Client: The target is a HicB family antitoxin from a type II toxin-antitoxin system of Verrucomicrobiae, with this sequence: MRTIHYSLHREDGDYVAQCIDFDVSSFGATREEAIANLREAVELYLEDLPTDKTGPIISETCVGEFAVA

The starting design is a nanobody, numbered sequentially along its chain: QVQLQESGGGLVQAGGSLRLSCAASGGTFSDYIMGWFRQAPGKEREFVAASVASGRATYYADSVRGRFTISRDNAKNTVYLEMNSLKPEDTAVYYCAAKDASSSKSKSISNADFWGQGTQVTVSS

The predicted pose of the binder on its target:
Amino acid sequence: MRTIHYSLHREDGDYVAQCIDFDVSSFGATREEAIANLREAVELYLEDLPTDKTGPIISETCVGEFAVA
Amino acid sequence: QVQLQESGGGLVQAGGSLRLSCAASGGTFSDYIMGWFRQAPGKEREFVAASVASGRATYYADSVRGRFTISRDNAKNTVYLEMNSLKPEDTAVYYCAAKDASSSKSKSISNADFWGQGTQVTVSS
Repeated sequence: MRTIHYSLHREDGDYVAQCIDFDVSSFGATREEAIANLREAVELYLEDLPTDKTGPIISETCVGEFAVA
Repeated sequence: QVQLQESGGGLVQAGGSLRLSCAASGGTFSDYIMGWFRQAPGKEREFVAASVASGRATYYADSVRGRFTISRDNAKNTVYLEMNSLKPEDTAVYYCAAKDASSSKSKSISNADFWGQGTQVTVSS
């Protein structure tokens, strides 16, 4: 069992989920759909991951925004 | 019976871009996880990128993170690999792979049901 860290944002009418631990992303019409799609894809990714690759250790996940010109 | 045909390979300078295509025929394309693998001389074949059957999720090897993008067009039965910021280390034969997600307990693209014949990508320094 491992914890997966992700961010979620809305883009062109879809919710986009991006895994932080690995380069896995998904989208869906709702937050719940995008997260479910991400879980499925992460599970597929991990089936193919070499056993000696565990990814980064993530202690905190934050998301923010700021304006630019 | 699914047949996969890659195209778009070639010679490109480091920092350049290429777009690979893989046309699928036979079967029901929307049921397949589609992926790309590559094999450099003297090395084992390695995973590059995959798109789940629904097209709503993608995943990539760490070595191509931020540089490669997989996409699919179900109307054309085609999957693409857009490769940007190419490095000499990306030189390999690139293979398209397909896994039937509708009928298998394992959906691992590494155990793909069908493979293309490959297209050569060479990145010169």

How does it sit?

Consultant: All structures and binding effects here are computed, not measured. The binder's R56, T58 and Y60 form backbone hydrogen bonds with target F27, S25 and D23, running along a target strand and the adjoining loop. Binder I33 and Y59 reach a target helix around L44, while CDR3 meets its acidic E47 and D48.

Client: Take V52D+Y59L+I109L. In CDR2, V52 grazes target L44, and Y59 rests against target V24, L44 and Y45. In CDR3, I109 makes a backbone hydrogen bond to target D48. Where does this mutant land relative to the parent sequence?

Consultant: Far below it in the predictions, with no reliable binding pose. A charge beside nonpolar L44 or the loss of the aromatic ring could be responsible, but the edits cannot be separated.

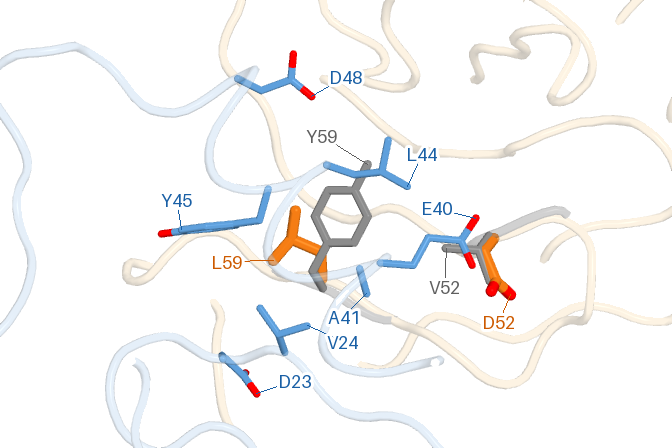
Binder edits Y59L and V52D, overlaid on the parent's pose near target V24, L44 and Y45, with old side chains gray, new ones orange and target residues blue. These views use one predicted model apiece and draw its polar contacts as dashes; the description keeps to bonds found in a majority of the models.

Client: Y59F keeps the ring that meets target V24, L44 and Y45. Is binding worse or better?

Consultant: Much worse, as predicted, and the model cannot place the binder with confidence. Only the hydroxyl is removed, which suggests that it matters, though the parent's contacts do not show why.

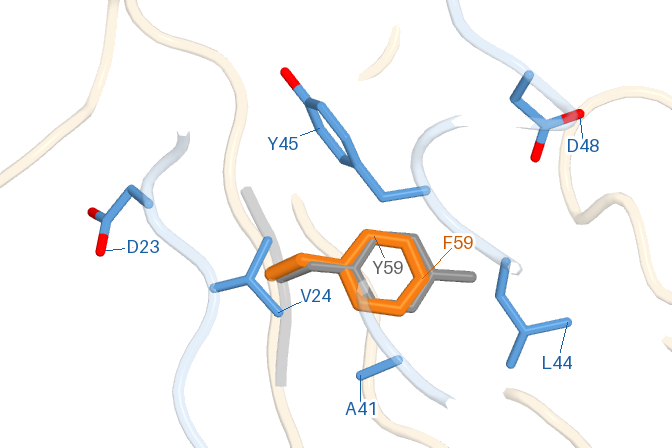
Binder edit Y59F with target V24, L44, Y45 and D48.

Client: R56Y+Y59A+I109F changes those same positions 59 and 109, plus CDR2's R56, which lies against target F27 and forms a salt bridge with target E33. Is it an improvement?

Consultant: No, a large predicted step backward, without a dependable pose. Tyrosine cannot supply the salt bridge and alanine lacks the ring, so several causes are plausible.

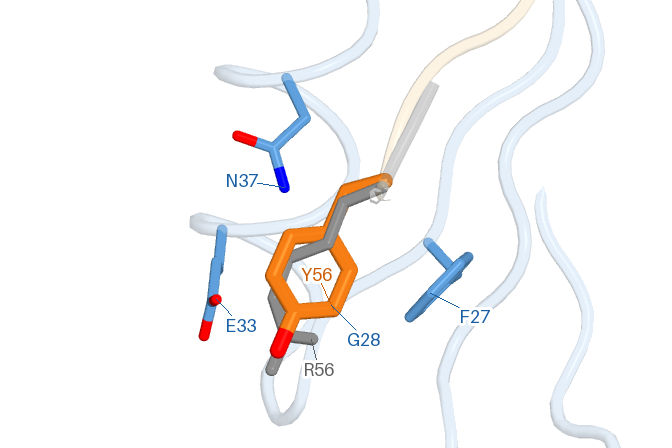
Binder edit R56Y, overlaid on the parent's pose near target F27 and E33.

Client: V52S+R56G+I109L alters the binder residues beside target L44, E33 and D48, respectively. Is it going to bind worse?

Consultant: Yes, far worse by prediction, and no convincing complex emerges. Glycine removes the positive charge and loosens a backbone that pairs with the target strand. That may contribute, but it is not isolated.

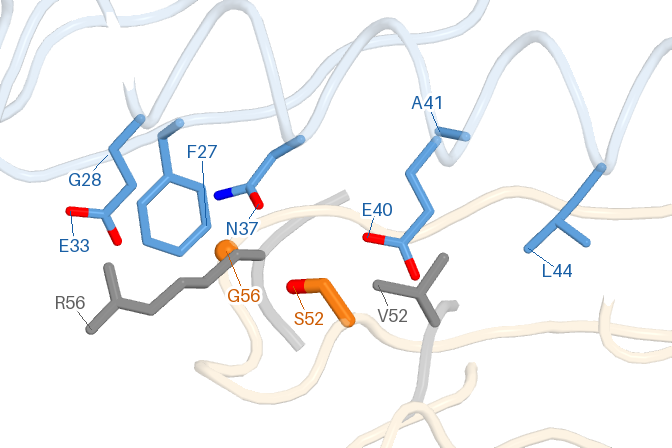
Binder edits R56G and V52S with target F27, E33, A41 and L44.

Client: Y59K puts lysine against target V24, L44 and Y45. Tell me whether it gains or loses affinity.

Consultant: It loses a great deal of predicted affinity, and its placement is uncertain. Despite the acidic residues nearby, a flexible, charged chain probably covers this largely nonpolar patch poorly.

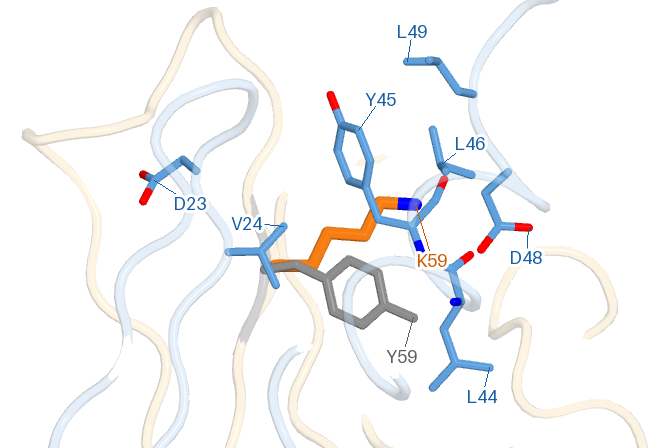
Binder edit Y59K, overlaid on the parent's pose near target V24, L44, Y45 and D48.

Client: I109L alone changes a residue whose backbone bonds to target D48. Where does it land?

Consultant: Above the parent sequence in the predictions, so I109L is carried forward. The bond to D48 persists. Binder K107 now contacts target L44 and makes a backbone hydrogen bond to target E47, while binder S108 loses its packing against E47. Moving the side chain's branch away from the backbone may let CDR3 settle differently.

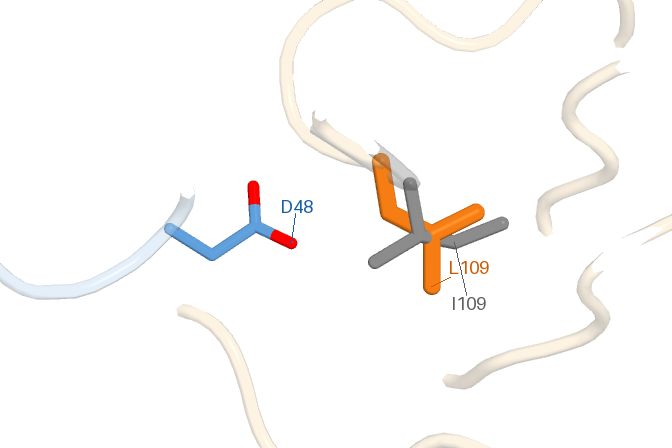
Binder edit I109L with target D48.

Client: R56V+Y59F+S108T replaces the arginine at target E33, the tyrosine at target L44, and CDR3's S108, which hydrogen-bonds to target E47 and D48. Worse or better?

Consultant: Much worse in the model, with no trustworthy pose. Y59F was already damaging alone, so this says little about the other edits.

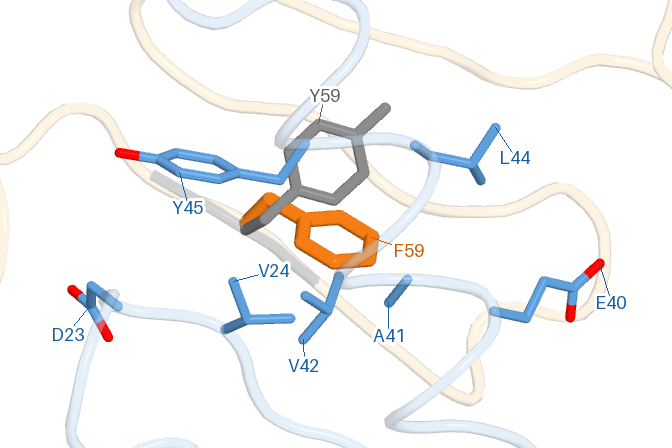
Binder edit Y59F, overlaid on the parent's pose near target V24, L44 and Y45.

Client: V52M lengthens a side chain that only brushes target A41 and L44. Is that an improvement?

Consultant: No, the prediction is a major setback, and the binder finds no clear position. Light contact need not mean spare room: methionine may be too long for the space beside the helix.

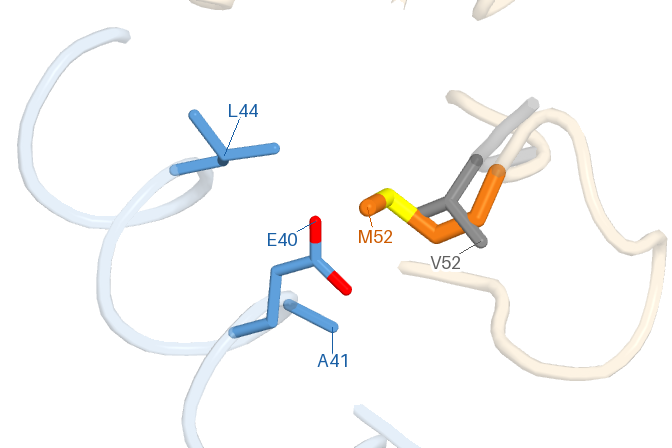
Binder edit V52M with target E40, A41 and L44.

Client: Y59H offers target V24, L44 and Y45 a different ring. Will it bind worse?

Consultant: Yes, it is expected to bind far worse, and the pose is unresolved. Histidine is smaller and more polar, and probably reproduces neither tyrosine's surface nor its reach.

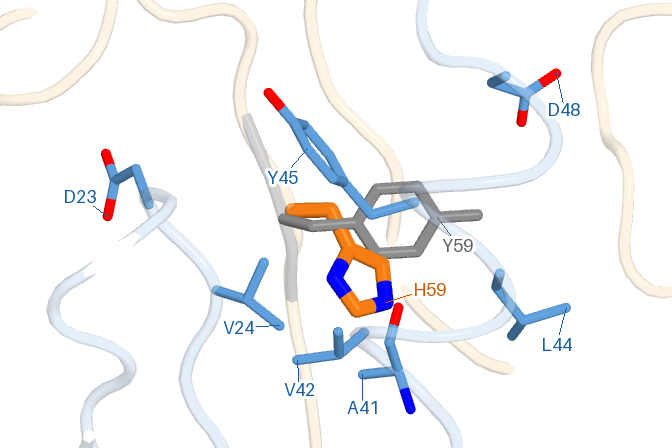
Binder edit Y59H, overlaid on the parent's pose near target V24, L44 and Y45.

Client: R56Q+T58I+L109I removes the arginine at target E33, restores isoleucine by target D48, and changes CDR2's T58, which bonds to target S25 through backbone and side chain. Does it gain or lose affinity?

Consultant: It loses predicted affinity heavily, with no credible pose. It gives up a charge and a hydroxyl along the strand and undoes a favorable edit, so any of these may contribute.

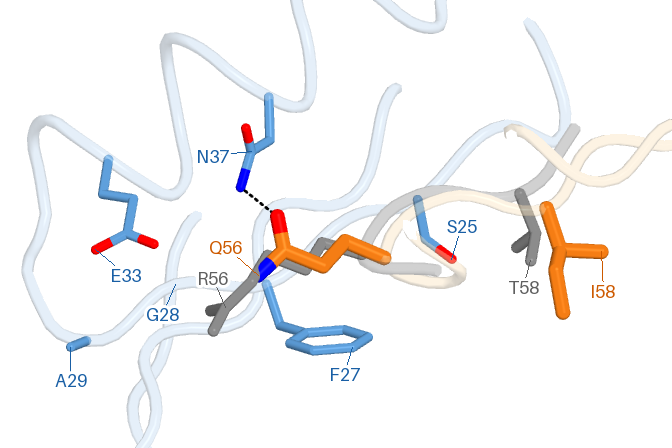
Binder edits R56Q and T58I with target S25, F27 and E33.

Client: A57V enlarges the CDR2 residue resting on target S26. Where does it land?

Consultant: Far below the parent sequence, as computed, and without a settled pose. Valine generally suits strands, but between the backbone bonds of binder R56 and T58 its bulk may hold the chains apart.

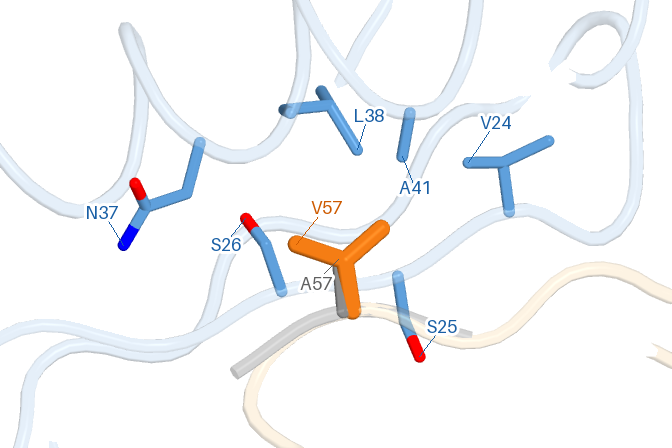
Binder edit A57V, overlaid on the parent's pose near target S26, N37 and A41.

Client: Y59D puts an acid where the ring meets target V24, L44 and Y45. Worse or better?

Consultant: Predicted binding is much worse, and no reliable complex forms. Aspartate offers little nonpolar surface and may be repelled by target D23 and D48.

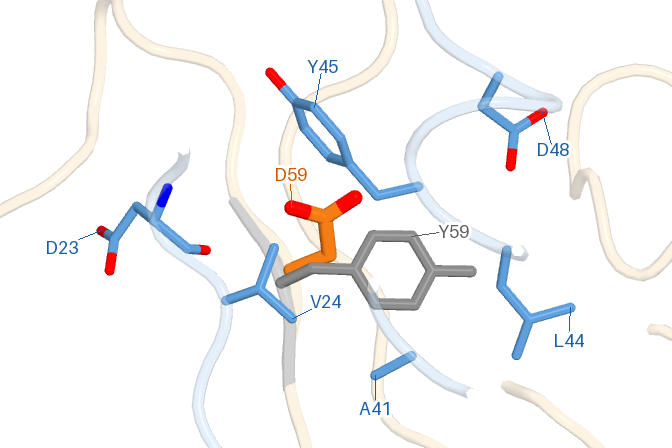
Binder edit Y59D, overlaid on the parent's pose near target D23, L44, Y45 and D48.

Client: In I33L+S108D+L109Y, CDR1's I33 starts against target L44, S108 bonds to target E47 and D48, and L109 bonds to D48. Is this an improvement?

Consultant: No, a large step backward in the predictions, with the pose in doubt. An aspartate facing acidic residues is a reasonable suspect, though either other edit could share the blame.

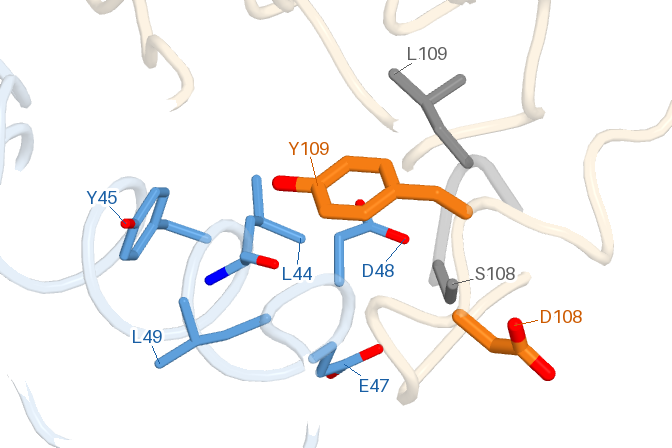
Binder edits L109Y and S108D, overlaid on the parent's pose near target L44, E47 and D48.

Client: V52L+R56F+T58S changes the binder's contacts with target A41 and L44, F27 and E33, and S25, respectively. Will it bind worse?

Consultant: Yes, far worse according to the model, which finds no convincing placement. Serine keeps a hydroxyl, but phenylalanine forfeits the salt bridge and leucine may crowd the helix. Their effects remain entangled.

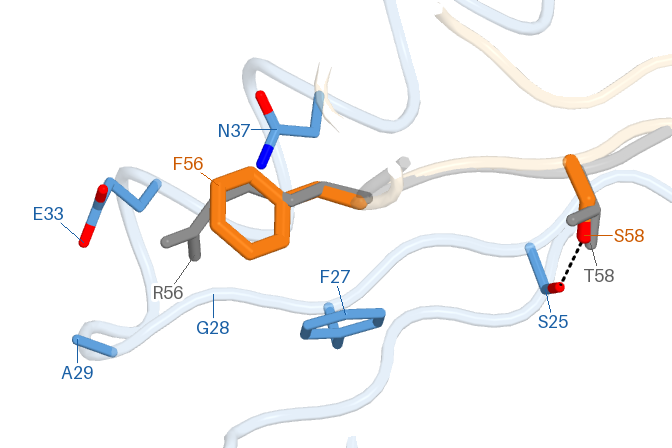
Binder edits R56F and T58S with target S25, F27 and E33.

Client: V52T adds a hydroxyl where valine skims target A41 and L44. Does it gain or lose affinity?

Consultant: It gains predicted affinity and joins I109L in the parent sequence. T52 sits more firmly against A41. Threonine keeps valine's compact, branched shape, which probably fits where methionine does not. No new hydrogen bond appears to explain the advantage over valine.

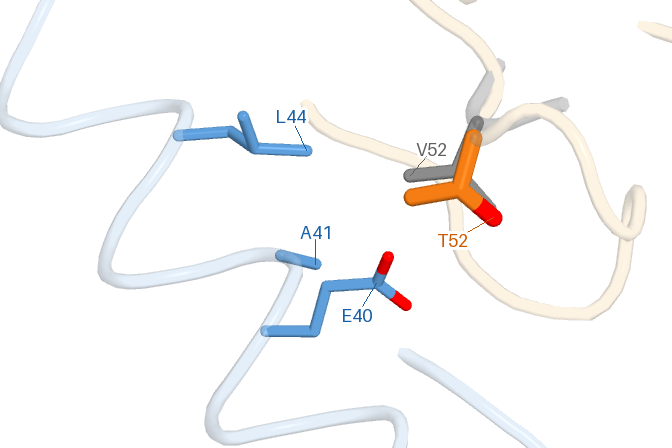
Binder edit V52T with target E40, A41 and L44.

Client: In I33N+S54N+S108A, I33 contacts target L44, CDR2's S54 has no consistent partner, and S108 bonds to target E47 and D48. Where does it land?

Consultant: Above the parent sequence by prediction, and all three edits are kept. N33 only grazes L44, N54 brushes target N37, and A108 nestles against E47 in place of serine's hydrogen bonds. The binder's framework F47 now meets target D48 and L49, and binder Y59 hydrogen-bonds to D48. Binder T52 loses its packing with target A41, and binder K107 its contacts with L44 and E47. The interface seems to shift favorably, but no single edit can take the credit.

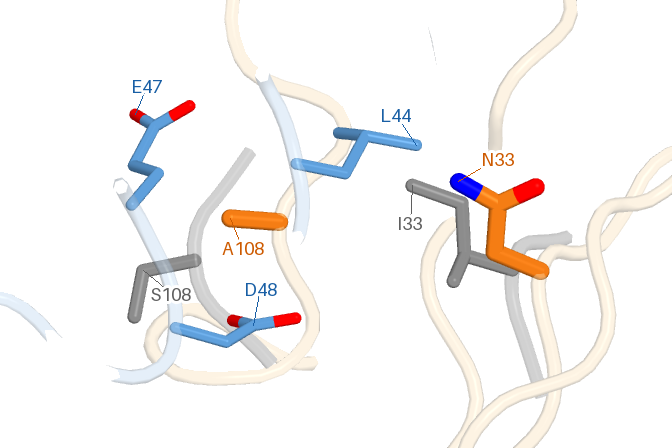
Binder edits S108A and I33N with target L44, E47 and D48.

Client: A108V enlarges that alanine against target E47. Worse or better?

Consultant: Much worse, as modelled. V108 touches both E47 and target D48, but binder S106 loses its hydrogen bond to E47. The added bulk probably displaces the loop and brings nonpolar surface against charged groups.

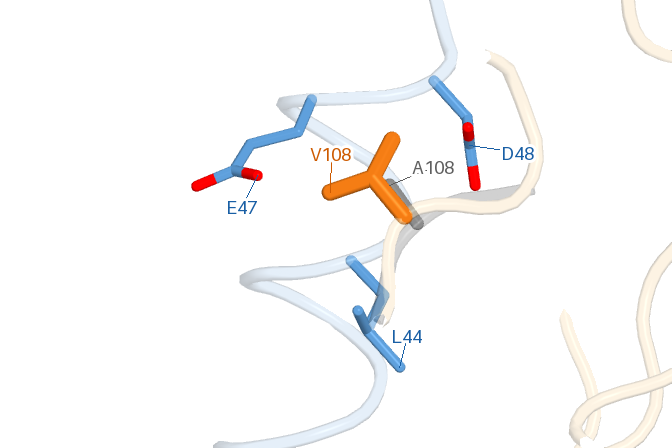
Binder edit A108V with target L44, E47 and D48.

Client: Y59G removes a side chain that now contacts target V24, L44, Y45 and D48, with a hydrogen bond to D48. Is it an improvement?

Consultant: No, a large predicted step backward. G59 merely skims target D23 and V24. Binder F47 trades target D48 and L49 for Y45, and binder T58 loses its side-chain bond to target S25. Binder T52 regains target A41 and binder R65 forms a salt bridge with D23, but these apparently cannot replace the tyrosine.

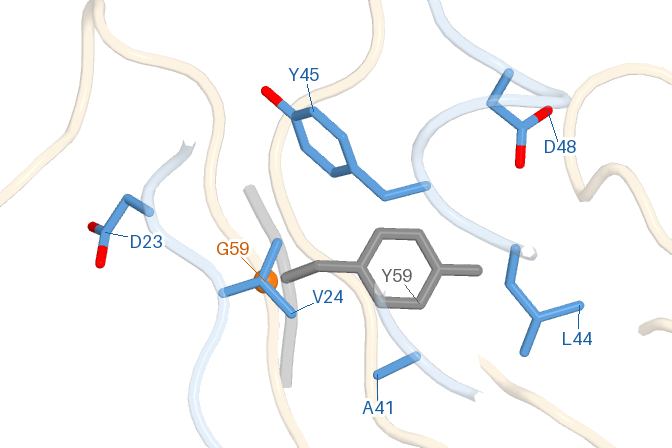
Binder edit Y59G with target V24, L44, Y45 and D48.

Client: Which design is best overall?

Consultant: I33N+V52T+S54N+S108A+I109L, which is predicted to bind far better than the start and has a confidently modelled interface. Its sequence is: QVQLQESGGGLVQAGGSLRLSCAASGGTFSDYNMGWFRQAPGKEREFVAASTANGRATYYADSVRGRFTISRDNAKNTVYLEMNSLKPEDTAVYYCAAKDASSSKSKALSNADFWGQGTQVTVSS

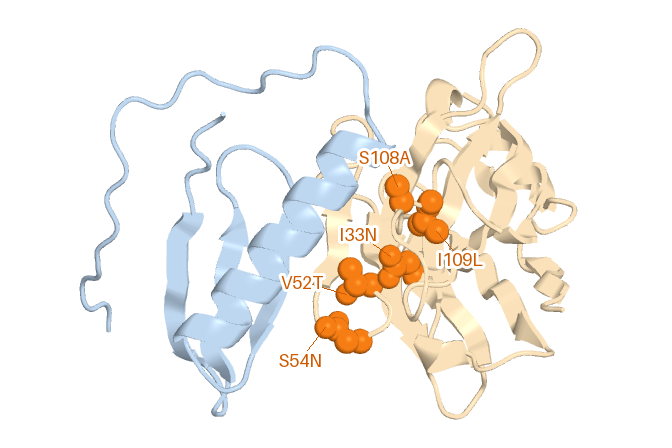
The final complex, with the target pale blue, the binder pale orange and side chains that differ from the start as orange spheres.

Client: What does this target want from a binder?

Consultant: The predictions favor backbone pairing of binder residues 56 to 60 along target D23 to F27, with tyrosine at 59 covering target V24, L44 and Y45 and bonding to D48. Every replacement of that tyrosine fares badly, even phenylalanine. They also favor keeping binder R56 for target E33 and binder T58 for target S25, although those positions change only in combined edits.

At the target helix, the preferred binder has compact threonine at 52 and leucine at 109, with S106, L109 and S110 hydrogen-bonding to the acidic E47 and D48. Binder F47 covers target D48 and L49, while binder K107 and D62 form salt bridges with target E40 and K53, respectively.

The predictions argue against extra bulk at binder positions 52, 57 and 108, with alanine preferred over valine at the latter two. Less certainly, they discourage new negative charge facing the target's acidic helix.